# Mutating an antibody Fv against ribosomal protein bL25

The target was large ribosomal subunit protein bL25 from Candidatus Erwinia haradaeae: MFIIHAESRKTYGTGSSRRLRRADKLPAIIYGRKITPWPIMLNQDLIMNIQSKIHFYKEILTIIIDGTEIPVKVHAIQRHPFKDKLQHIDFIRME

The starting antibody Fv was: VH: EVQLLESGGGLVQPGGSLRLSCAASGFSIDDYWMAWVRQAPGKGLEWVSLLDVDDGEPYYADSVKGRFTISRDNSKNTLFLQMNRLRVEDTAVYFCVRLVFSPPDGEELWGRGTLVTVSS VL: DIQMTQSPSTLSASVGDRVTMTCRASQTIILALAWYQQKPGKAPKLLIYQASNLLSGIPSRFSGSGSGTEFTLTISSLQPDDVATYYCQQDYKKSTFGLGTKVEIK

A model of the two together, with the target as the first chain:
């Protein structure tokens, strides 16, 4: 079971996500279950270490934000075409 | 209307040069990752070059490094690919591509392509 | 680099047939596979991402499956509009494409 620590971010979109990627953070978003989408940021290196495992994509993950636990699944990942770096992750809520 | 239009393809001798253009409309190319992808006759697609706006760096496939240069002209909202010392194996249709890595910013956008033929 | 091998290179079928084509990666790419459709003189069009996620606006007769090194694109009932070349693309490491499967109607 994967447990992922994340931080809230106040904004999302192309400009905000570019600034995060320059700071070696991984922008992401949690959505689904008719709940307002929640933009977050993750540690790039920590996610790179686990994203090669098939279970990361097939299992329900737990994201922890400010002590709140959110069950999600990976819905989509976008990657850099020329280097080994993640660009963005979509998570879909399980609850 | 959001679109990309490539131009500048044609017939050129080995060792020659061409400059491809990709005119963008409906968005500013400064805000997006812009790329060139090529497709040789009867072959699959190959990433050629990318402007990575996050780190400010251009990227190139190994097969074109030192010969091709990607650039842009913001006043014309146009992406360029300068191709020098062309080889027969550079013969391909070249596509301009806008990449999107940040939902909800939309979708991957491709131009129609421009044909480059390198032949004696 | 990760090599993508598509088979068959050409596939002929009748309207209404179930059609399958495969894409094999030289090493594991987990689920990082996309399928593109390309008609002559046109740009490639994304159909499926993450091996099985159908892009919005693509007909439901298209489906994808697989993980690791072996992946399948299926057209449940071939239509004339589906005549095209289909490419797989891995984006796990230094994105690469297969050489395509050309689909024709008998």
């Amino acid at each position: 079971m994967f447990i992922i620590h994340a931080e809230s971010r106040k904004t999302y979109g192309t400009g905000s996500s570019r600034r995060l990627r320059r700071a070696d953070k991984l922008p992401a978003i949690i959505y689904g279950r008719k709940i307002t989408p929640w933009p977050i940021m993750l540690n790039q290196d920590l996610i790179m270490n686990i994203q090669s495992k098939i279970h990361f994509y097939k299992e329900i993950l737990t994201i922890i934000i400010d002590g709140t636990e959110i069950p999600v699944k990976v819905h989509a990942i976008q990657r850099h075409p020329f280097k080994d770096k993640l660009q963005h992750i979509d998570f879909i809520r399980m609850e | 209307e959001v679109q990309l239009l490539e131009s500048g393809g044609g017939l050129v001798q080995p060792g020659g040069s061409l400059r491809l253009s990709c005119a963008a409309s409906g968005f500013s190319i400064d805000d997006y990752w812009m790329a060139w992808v090529r497709q040789a006759p009867g072959k699959g697609l190959e990433w050629v070059s990318l402007l990575d706006v996050d780190d400010g760096e251009p990227y190139y496939a190994d097969s074109v490094k030192g010969r091709f240069t990607i650039s842009r002209d913001n006043s014309k909202n146009t992406l360029f690919l300068q191709m020098n010392r062309l080889r027969v194996e550079d013969t391909a249709v070249y596509f301009c591509v806008r990449l999107v890595f940040s939902p909800p910013d939309g979708e991957e956008l491709w131009g129609r392509g421009t044909l480059v033929t390198v032949s004696s | 680099d990760i090599q993508m091998t598509q088979s068959p290179s050409t596939l002929s079928a009748s309207v209404g047939d179930r059609v399958t084509m495969t894409c094999r990666a030289s090493q594991t790419i987990i689920l990082a596979l996309a399928w593109y459709q390309q008609k002559p003189g046109k740009a490639p069009k994304l159909l499926i991402y993450q091996a099985s996620n159908l892009l919005s606006g693509i007909p439901s007769r298209f489906s994808g499956s697989g993980s690791g090194t072996e992946f399948t694109l299926t057209i449940s009932s071939l239509q004339p509009d589906d005549v095209a070349t289909y490419y797989c693309q891995q984006d796990y490491k230094k994105s690469t494409f297969g050489l395509g499967t050309k689909v024709e109607i008998k």

Heavy- and light-chain residues carry the prefixes H: and L:, and unprefixed residues are the target's. Numbering is sequential along each chain rather than by an antibody scheme.

The site centred on the strand and loop from His75 to Lys83, flanked by helical residues: Arg18 and Arg21 by the heavy chain, and Ser52, Ile54 and Tyr57 by the light chain. All structures and binding outcomes here are predictions, with no experiments behind them. Each mutant was built on and compared with the reference, the best design up to that point.

Mutant 1. The binder with H:p.Asp31Gln was predicted to bind about as avidly as the reference. In CDR-H1, the aspartate had formed a salt bridge with Arg18, whereas the neutral glutamine only brushed Thr14 and Arg18. That charge pair seemed dispensable, but with nothing gained, the aspartate stayed.

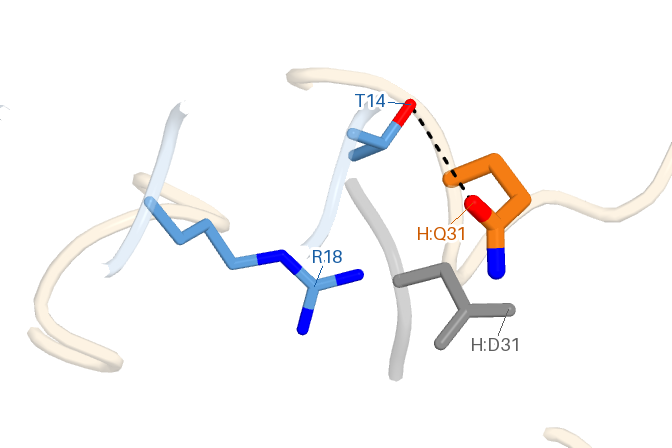
H:p.Asp31Gln beside Thr14 and Arg18, with the old side chain in gray, the new one in orange and target residues in blue. Here and below, any dashes link polar atoms that lie close in one sampled model; the text goes by what most predictions agree on, which may be fewer bonds.

Mutant 2. H:p.Trp33His made the modelled binder bind better. The CDR-H1 tryptophan had rested against His80 and Gln87, and the smaller histidine hydrogen-bonded to Gln87. H:Asp52 gained a salt bridge with Lys83 and H:Leu99 reached Pro81, although H:Asp54 stopped packing against Arg18. A compact polar ring may have let its neighbours settle closer. This became the reference.

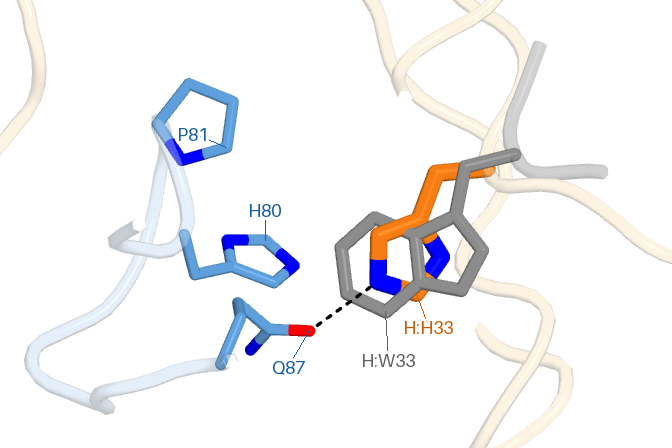
H:p.Trp33His with His80, Pro81 and Gln87.

Mutant 3. With L:p.Tyr92Arg, predicted binding worsened. The CDR-L3 tyrosine had lain against Ser52, but arginine only grazed Ser52 and Arg79. Trading a packing ring for a positive charge near another arginine was probably a poor exchange, and it was not kept.

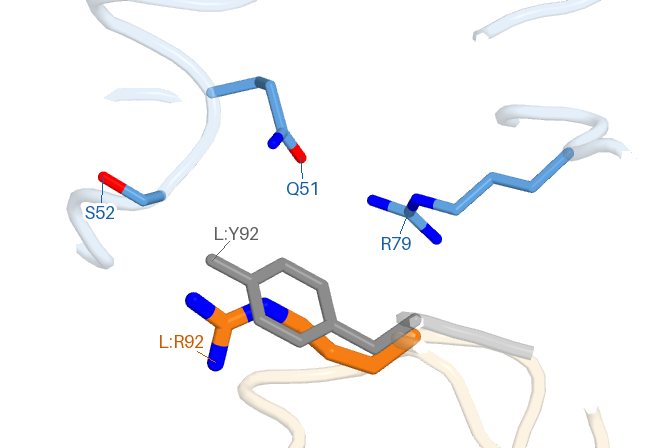
L:p.Tyr92Arg with Gln51, Ser52 and Arg79.

Mutant 4. Judging by the model, the L:p.Asp91Phe variant may well bind far less tightly than the reference. This CDR-L3 aspartate had made a salt bridge with Arg79. Phenylalanine still packed against the arginine but could not balance its charge, suggesting that contact alone was not enough here. The aspartate stayed.

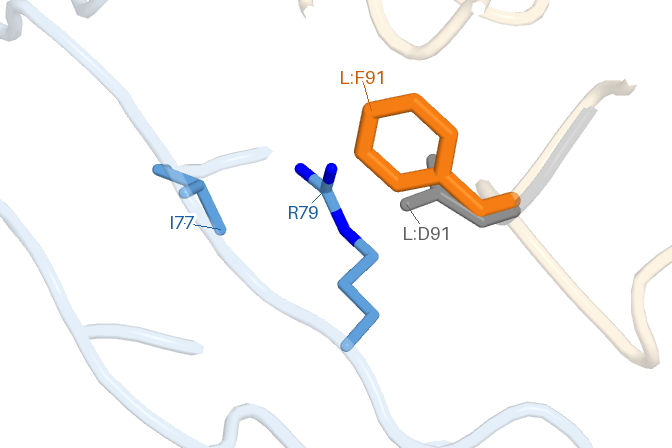
L:p.Asp91Phe with Ile77 and Arg79.

Mutant 5. L:p.Lys94Ile appeared to impair predicted binding. The CDR-L3 lysine had only skimmed Pro81 and Phe82. Isoleucine packed against Phe82, and L:Lys93 gained a salt bridge with Asp84. Both look helpful, so the contacts did not explain the decline. The mutation was dropped.

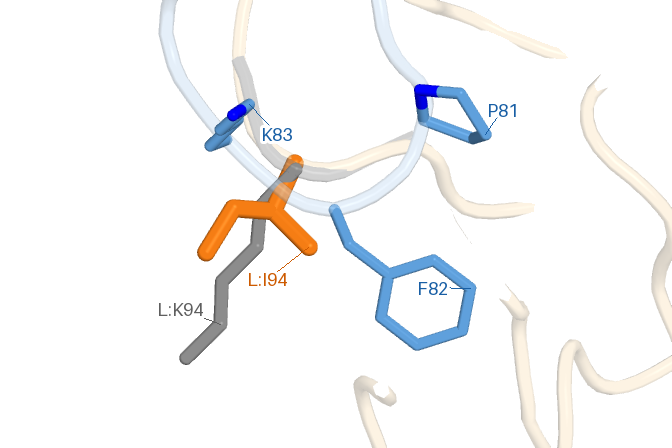
L:p.Lys94Ile with Pro81, Phe82 and Lys83.

Mutant 6. One would expect the H:p.Asp54Tyr variant to bind more weakly than the reference. In CDR-H2, the aspartate had paired with Arg21 and made a backbone hydrogen bond with Arg22. Tyrosine instead lay against Leu20, Pro27 and Gln87, hydrogen-bonding to the Gln87 backbone. H:Asp52 and H:Asp55 both lost their salt bridges with Lys83, though H:Asp55 found Lys85. The new contacts apparently could not replace the old charge pairs, and the reference stood.

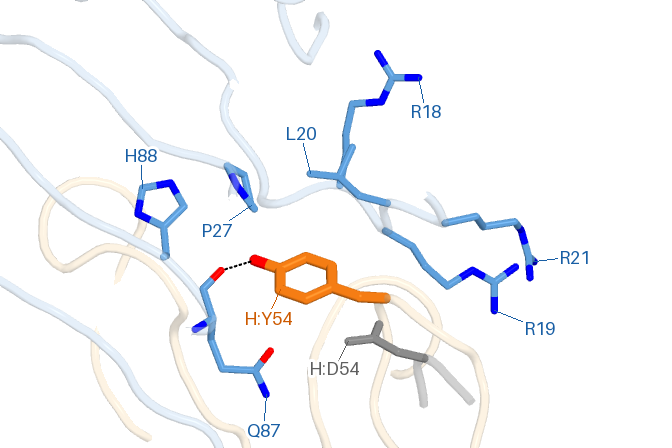
H:p.Asp54Tyr with nearby residues including Leu20, Arg21, Pro27 and Gln87.

Mutant 7. The binder with H:p.Asp54Arg was predicted to bind far less avidly than the reference. Like tyrosine, arginine left Arg21 for Pro27 and the Gln87 backbone, and both Lys83 bridges vanished. New CDR-H3 contacts with Gln78, His88 and Asp90 did not compensate. Reversing the charge beside a basic patch was presumably worse than removing it, and H:Asp54 remained.

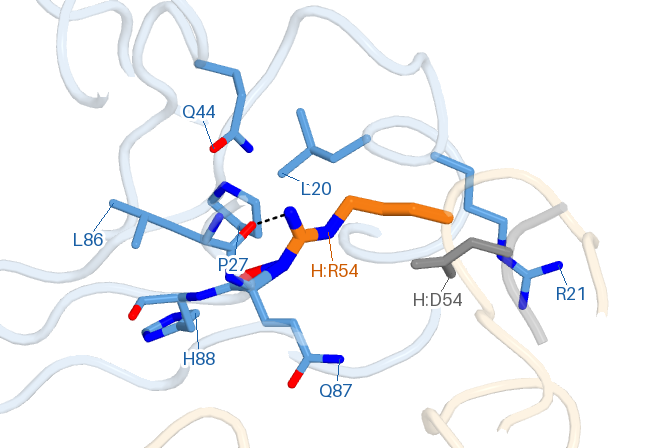
H:p.Asp54Arg with nearby residues including Arg21, Pro27 and Gln87.

Mutant 8. L:p.Ser95His made the computed binding better. The CDR-L3 serine had packed against Pro81 and shared a backbone-to-backbone hydrogen bond with it. Histidine kept both, while also packing against Arg79 and hydrogen-bonding to its backbone. L:Asp91 gained a backbone hydrogen bond with Arg79, L:Lys93 paired with Asp84, and H:Pro103 met Gln78. The polar ring seemed to fill space that serine could not reach. It joined H:His33 in the new reference.

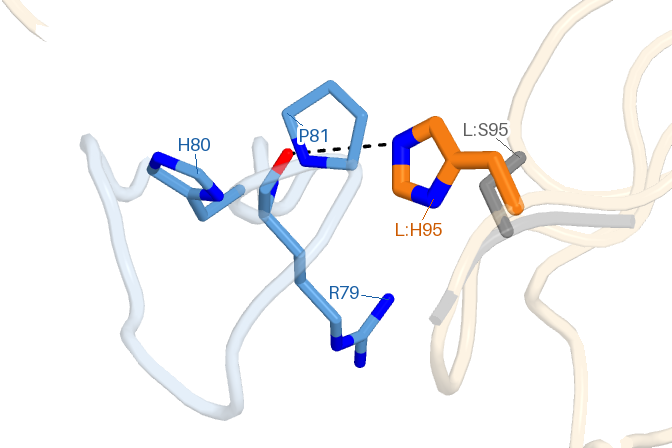
L:p.Ser95His with Arg79, His80 and Pro81.

Mutant 9. With H:p.Ser102Thr + L:p.Tyr49Gly, predicted binding roughly held. In CDR-H3, a serine that had skimmed Gln78 became a threonine resting on Tyr12. In the light-chain framework, glycine gave up the tyrosine's hydrogen bond to His75 and its packing against Ala76. A gain may have offset a loss, or neither mattered much. Neither mutation was kept.

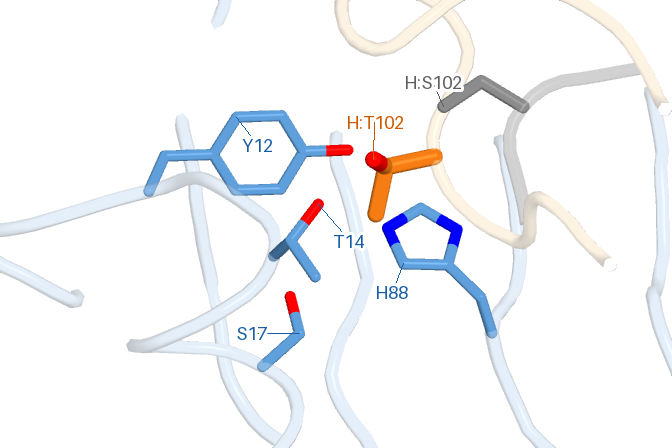
H:p.Ser102Thr with Tyr12, Thr14, Ser17 and His88.

Mutant 10. In the model, the H:p.His33Asp + L:p.His95Ser variant looked likely to bind far less tightly than the reference. H:Asp33 lost the hydrogen bond to Gln87, although H:Asp54 picked one up. L:Ser95 held on to Pro81 but no longer reached Arg79. Restoring serine undid the gain of mutant 8, and the larger drop hinted that aspartate also suited H:33 poorly. Both histidines stayed.

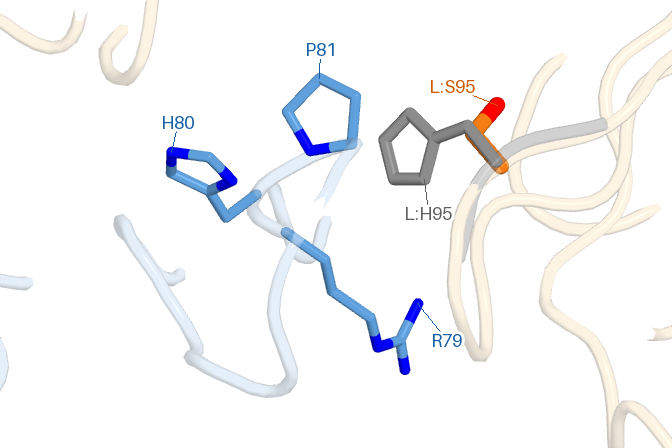
L:p.His95Ser with Arg79, His80 and Pro81.

Mutant 11. H:p.Asp52Arg appeared to impair modelled binding severely. This CDR-H2 aspartate had hydrogen-bonded to His80 and paired with Lys83. Arginine packed against His80 and bonded to Gln87, while H:His33 lost its own bond there. H:Asp55 and H:Tyr59 lost their polar links to Lys83, and H:Arg72 ended up near the like-charged Arg18. A long positive side chain probably disrupted the whole network, and it was discarded.

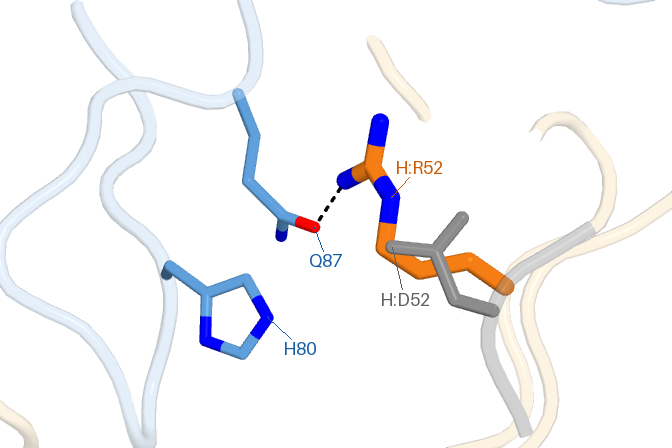
H:p.Asp52Arg with His80 and Gln87, the old binder laid onto the new pose.

Mutant 12. One would expect the L:p.Lys94Leu variant to bind more weakly than the reference. By now the lysine packed against Phe82, and leucine did the same. However, the bridge from L:Lys93 to Asp84 and the backbone bond from L:His95 to Pro81 were lost. Both branched hydrophobic residues had fared worse than lysine, though with no shared loss of contacts to explain why. Lysine stayed.

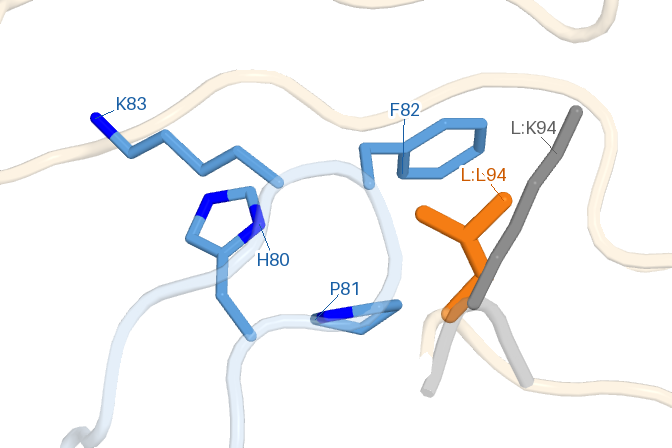
L:p.Lys94Leu with His80, Pro81, Phe82 and Lys83.

Mutant 13. The binder with H:p.Tyr59His + L:p.Ile30Val was predicted to bind about as avidly as the reference. In CDR-H2, histidine kept the tyrosine's packing against His80, Phe82 and Lys83, but not its hydrogen bond to Lys83. In CDR-L1, valine covered Ser52, Ile54 and Tyr57 as isoleucine had. Largely preserved packing may explain why the pair was tolerated, but neither was carried forward.

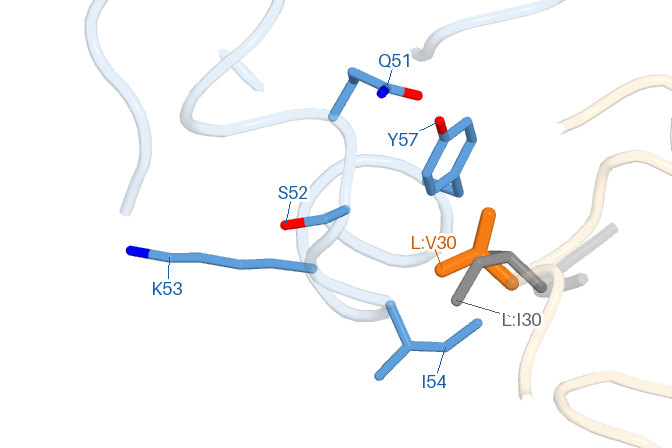
L:p.Ile30Val with Gln51, Ser52, Lys53, Ile54 and Tyr57.

Mutant 14. L:p.Ile30Gly made the modelled binder bind worse. Without a side chain, the position lost Ser52 and Tyr57 and only brushed Ile54. This partly hydrophobic patch seemed to need covering, so glycine was not kept.

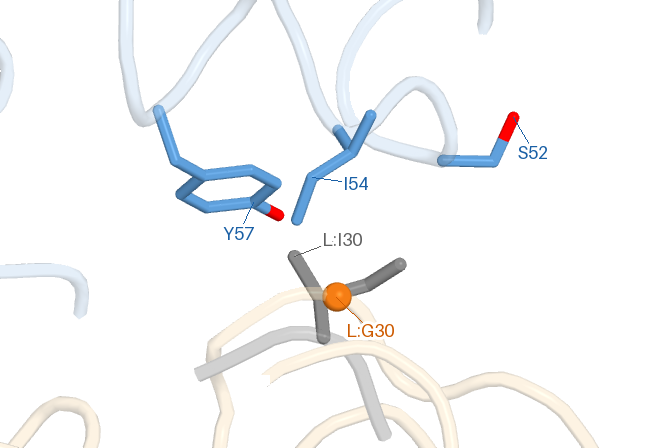
L:p.Ile30Gly with Ser52, Ile54 and Tyr57.

Mutant 15. With H:p.Asp105Thr + L:p.Ile30Phe, predicted binding improved. In CDR-H3, the aspartate had made no lasting contact, and threonine lightly touched Ala76, Gln78 and Asp90. Phenylalanine kept isoleucine's partners and added Lys53. H:Ser102 gained a backbone hydrogen bond with Gln78, H:Pro103 moved from Gln78 to Ile29 and His88, and L:Tyr92 left Ser52. The larger ring, the removal of a negative charge near Asp90, or both could have helped. The pair entered the reference together.

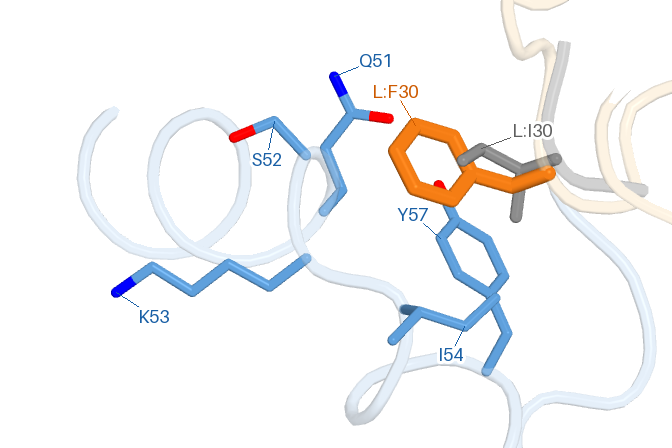
L:p.Ile30Phe with Gln51, Ser52, Lys53, Ile54 and Tyr57.

The best design overall carried H:p.Trp33His + H:p.Asp105Thr + L:p.Ile30Phe + L:p.Ser95His. It was predicted to bind far better than the starting Fv, with a confidently modelled interface.

Its sequence was: VH: EVQLLESGGGLVQPGGSLRLSCAASGFSIDDYHMAWVRQAPGKGLEWVSLLDVDDGEPYYADSVKGRFTISRDNSKNTLFLQMNRLRVEDTAVYFCVRLVFSPPTGEELWGRGTLVTVSS VL: DIQMTQSPSTLSASVGDRVTMTCRASQTIFLALAWYQQKPGKAPKLLIYQASNLLSGIPSRFSGSGSGTEFTLTISSLQPDDVATYYCQQDYKKHTFGLGTKVEIK

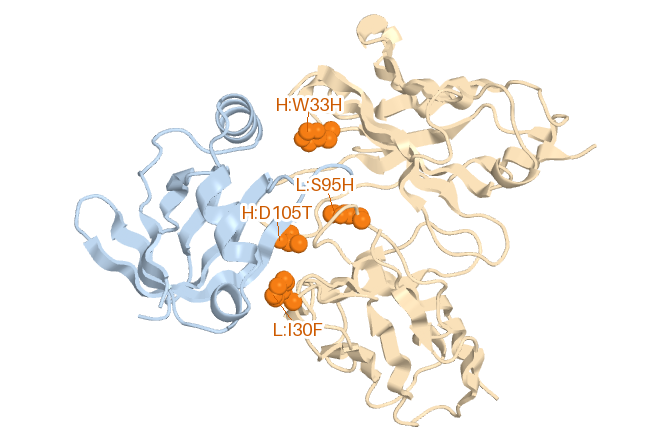
The final complex, with the target in pale blue, the binder in pale orange and side chains that differ from the start as orange spheres.

What did this target want from a binder? Above all, the predictions favored acidic side chains facing its basic ones: L:Asp91 at Arg79, H:Asp54 at Arg21, and H:Asp52 at Lys83 and His80. Every replacement tried at these positions weakened predicted binding, whereas the bridge from H:Asp31 to Arg18 was expendable.

They also favored histidine at L:95, against Arg79 and Pro81, and at H:33, although its bond to Gln87 was not among the final model's steady contacts. Pro81 and Phe82 remained covered by H:Trp47 and H:Leu50, which were never varied. At L:30, the models preferred a hydrophobic side chain over Ile54 and Tyr57, with phenylalanine succeeding in combination with H:Thr105.

The choices they disfavored were arginine at H:52, H:54 or L:92, an aromatic ring in place of H:Asp54 or L:Asp91, isoleucine or leucine at L:94, and glycine at L:30.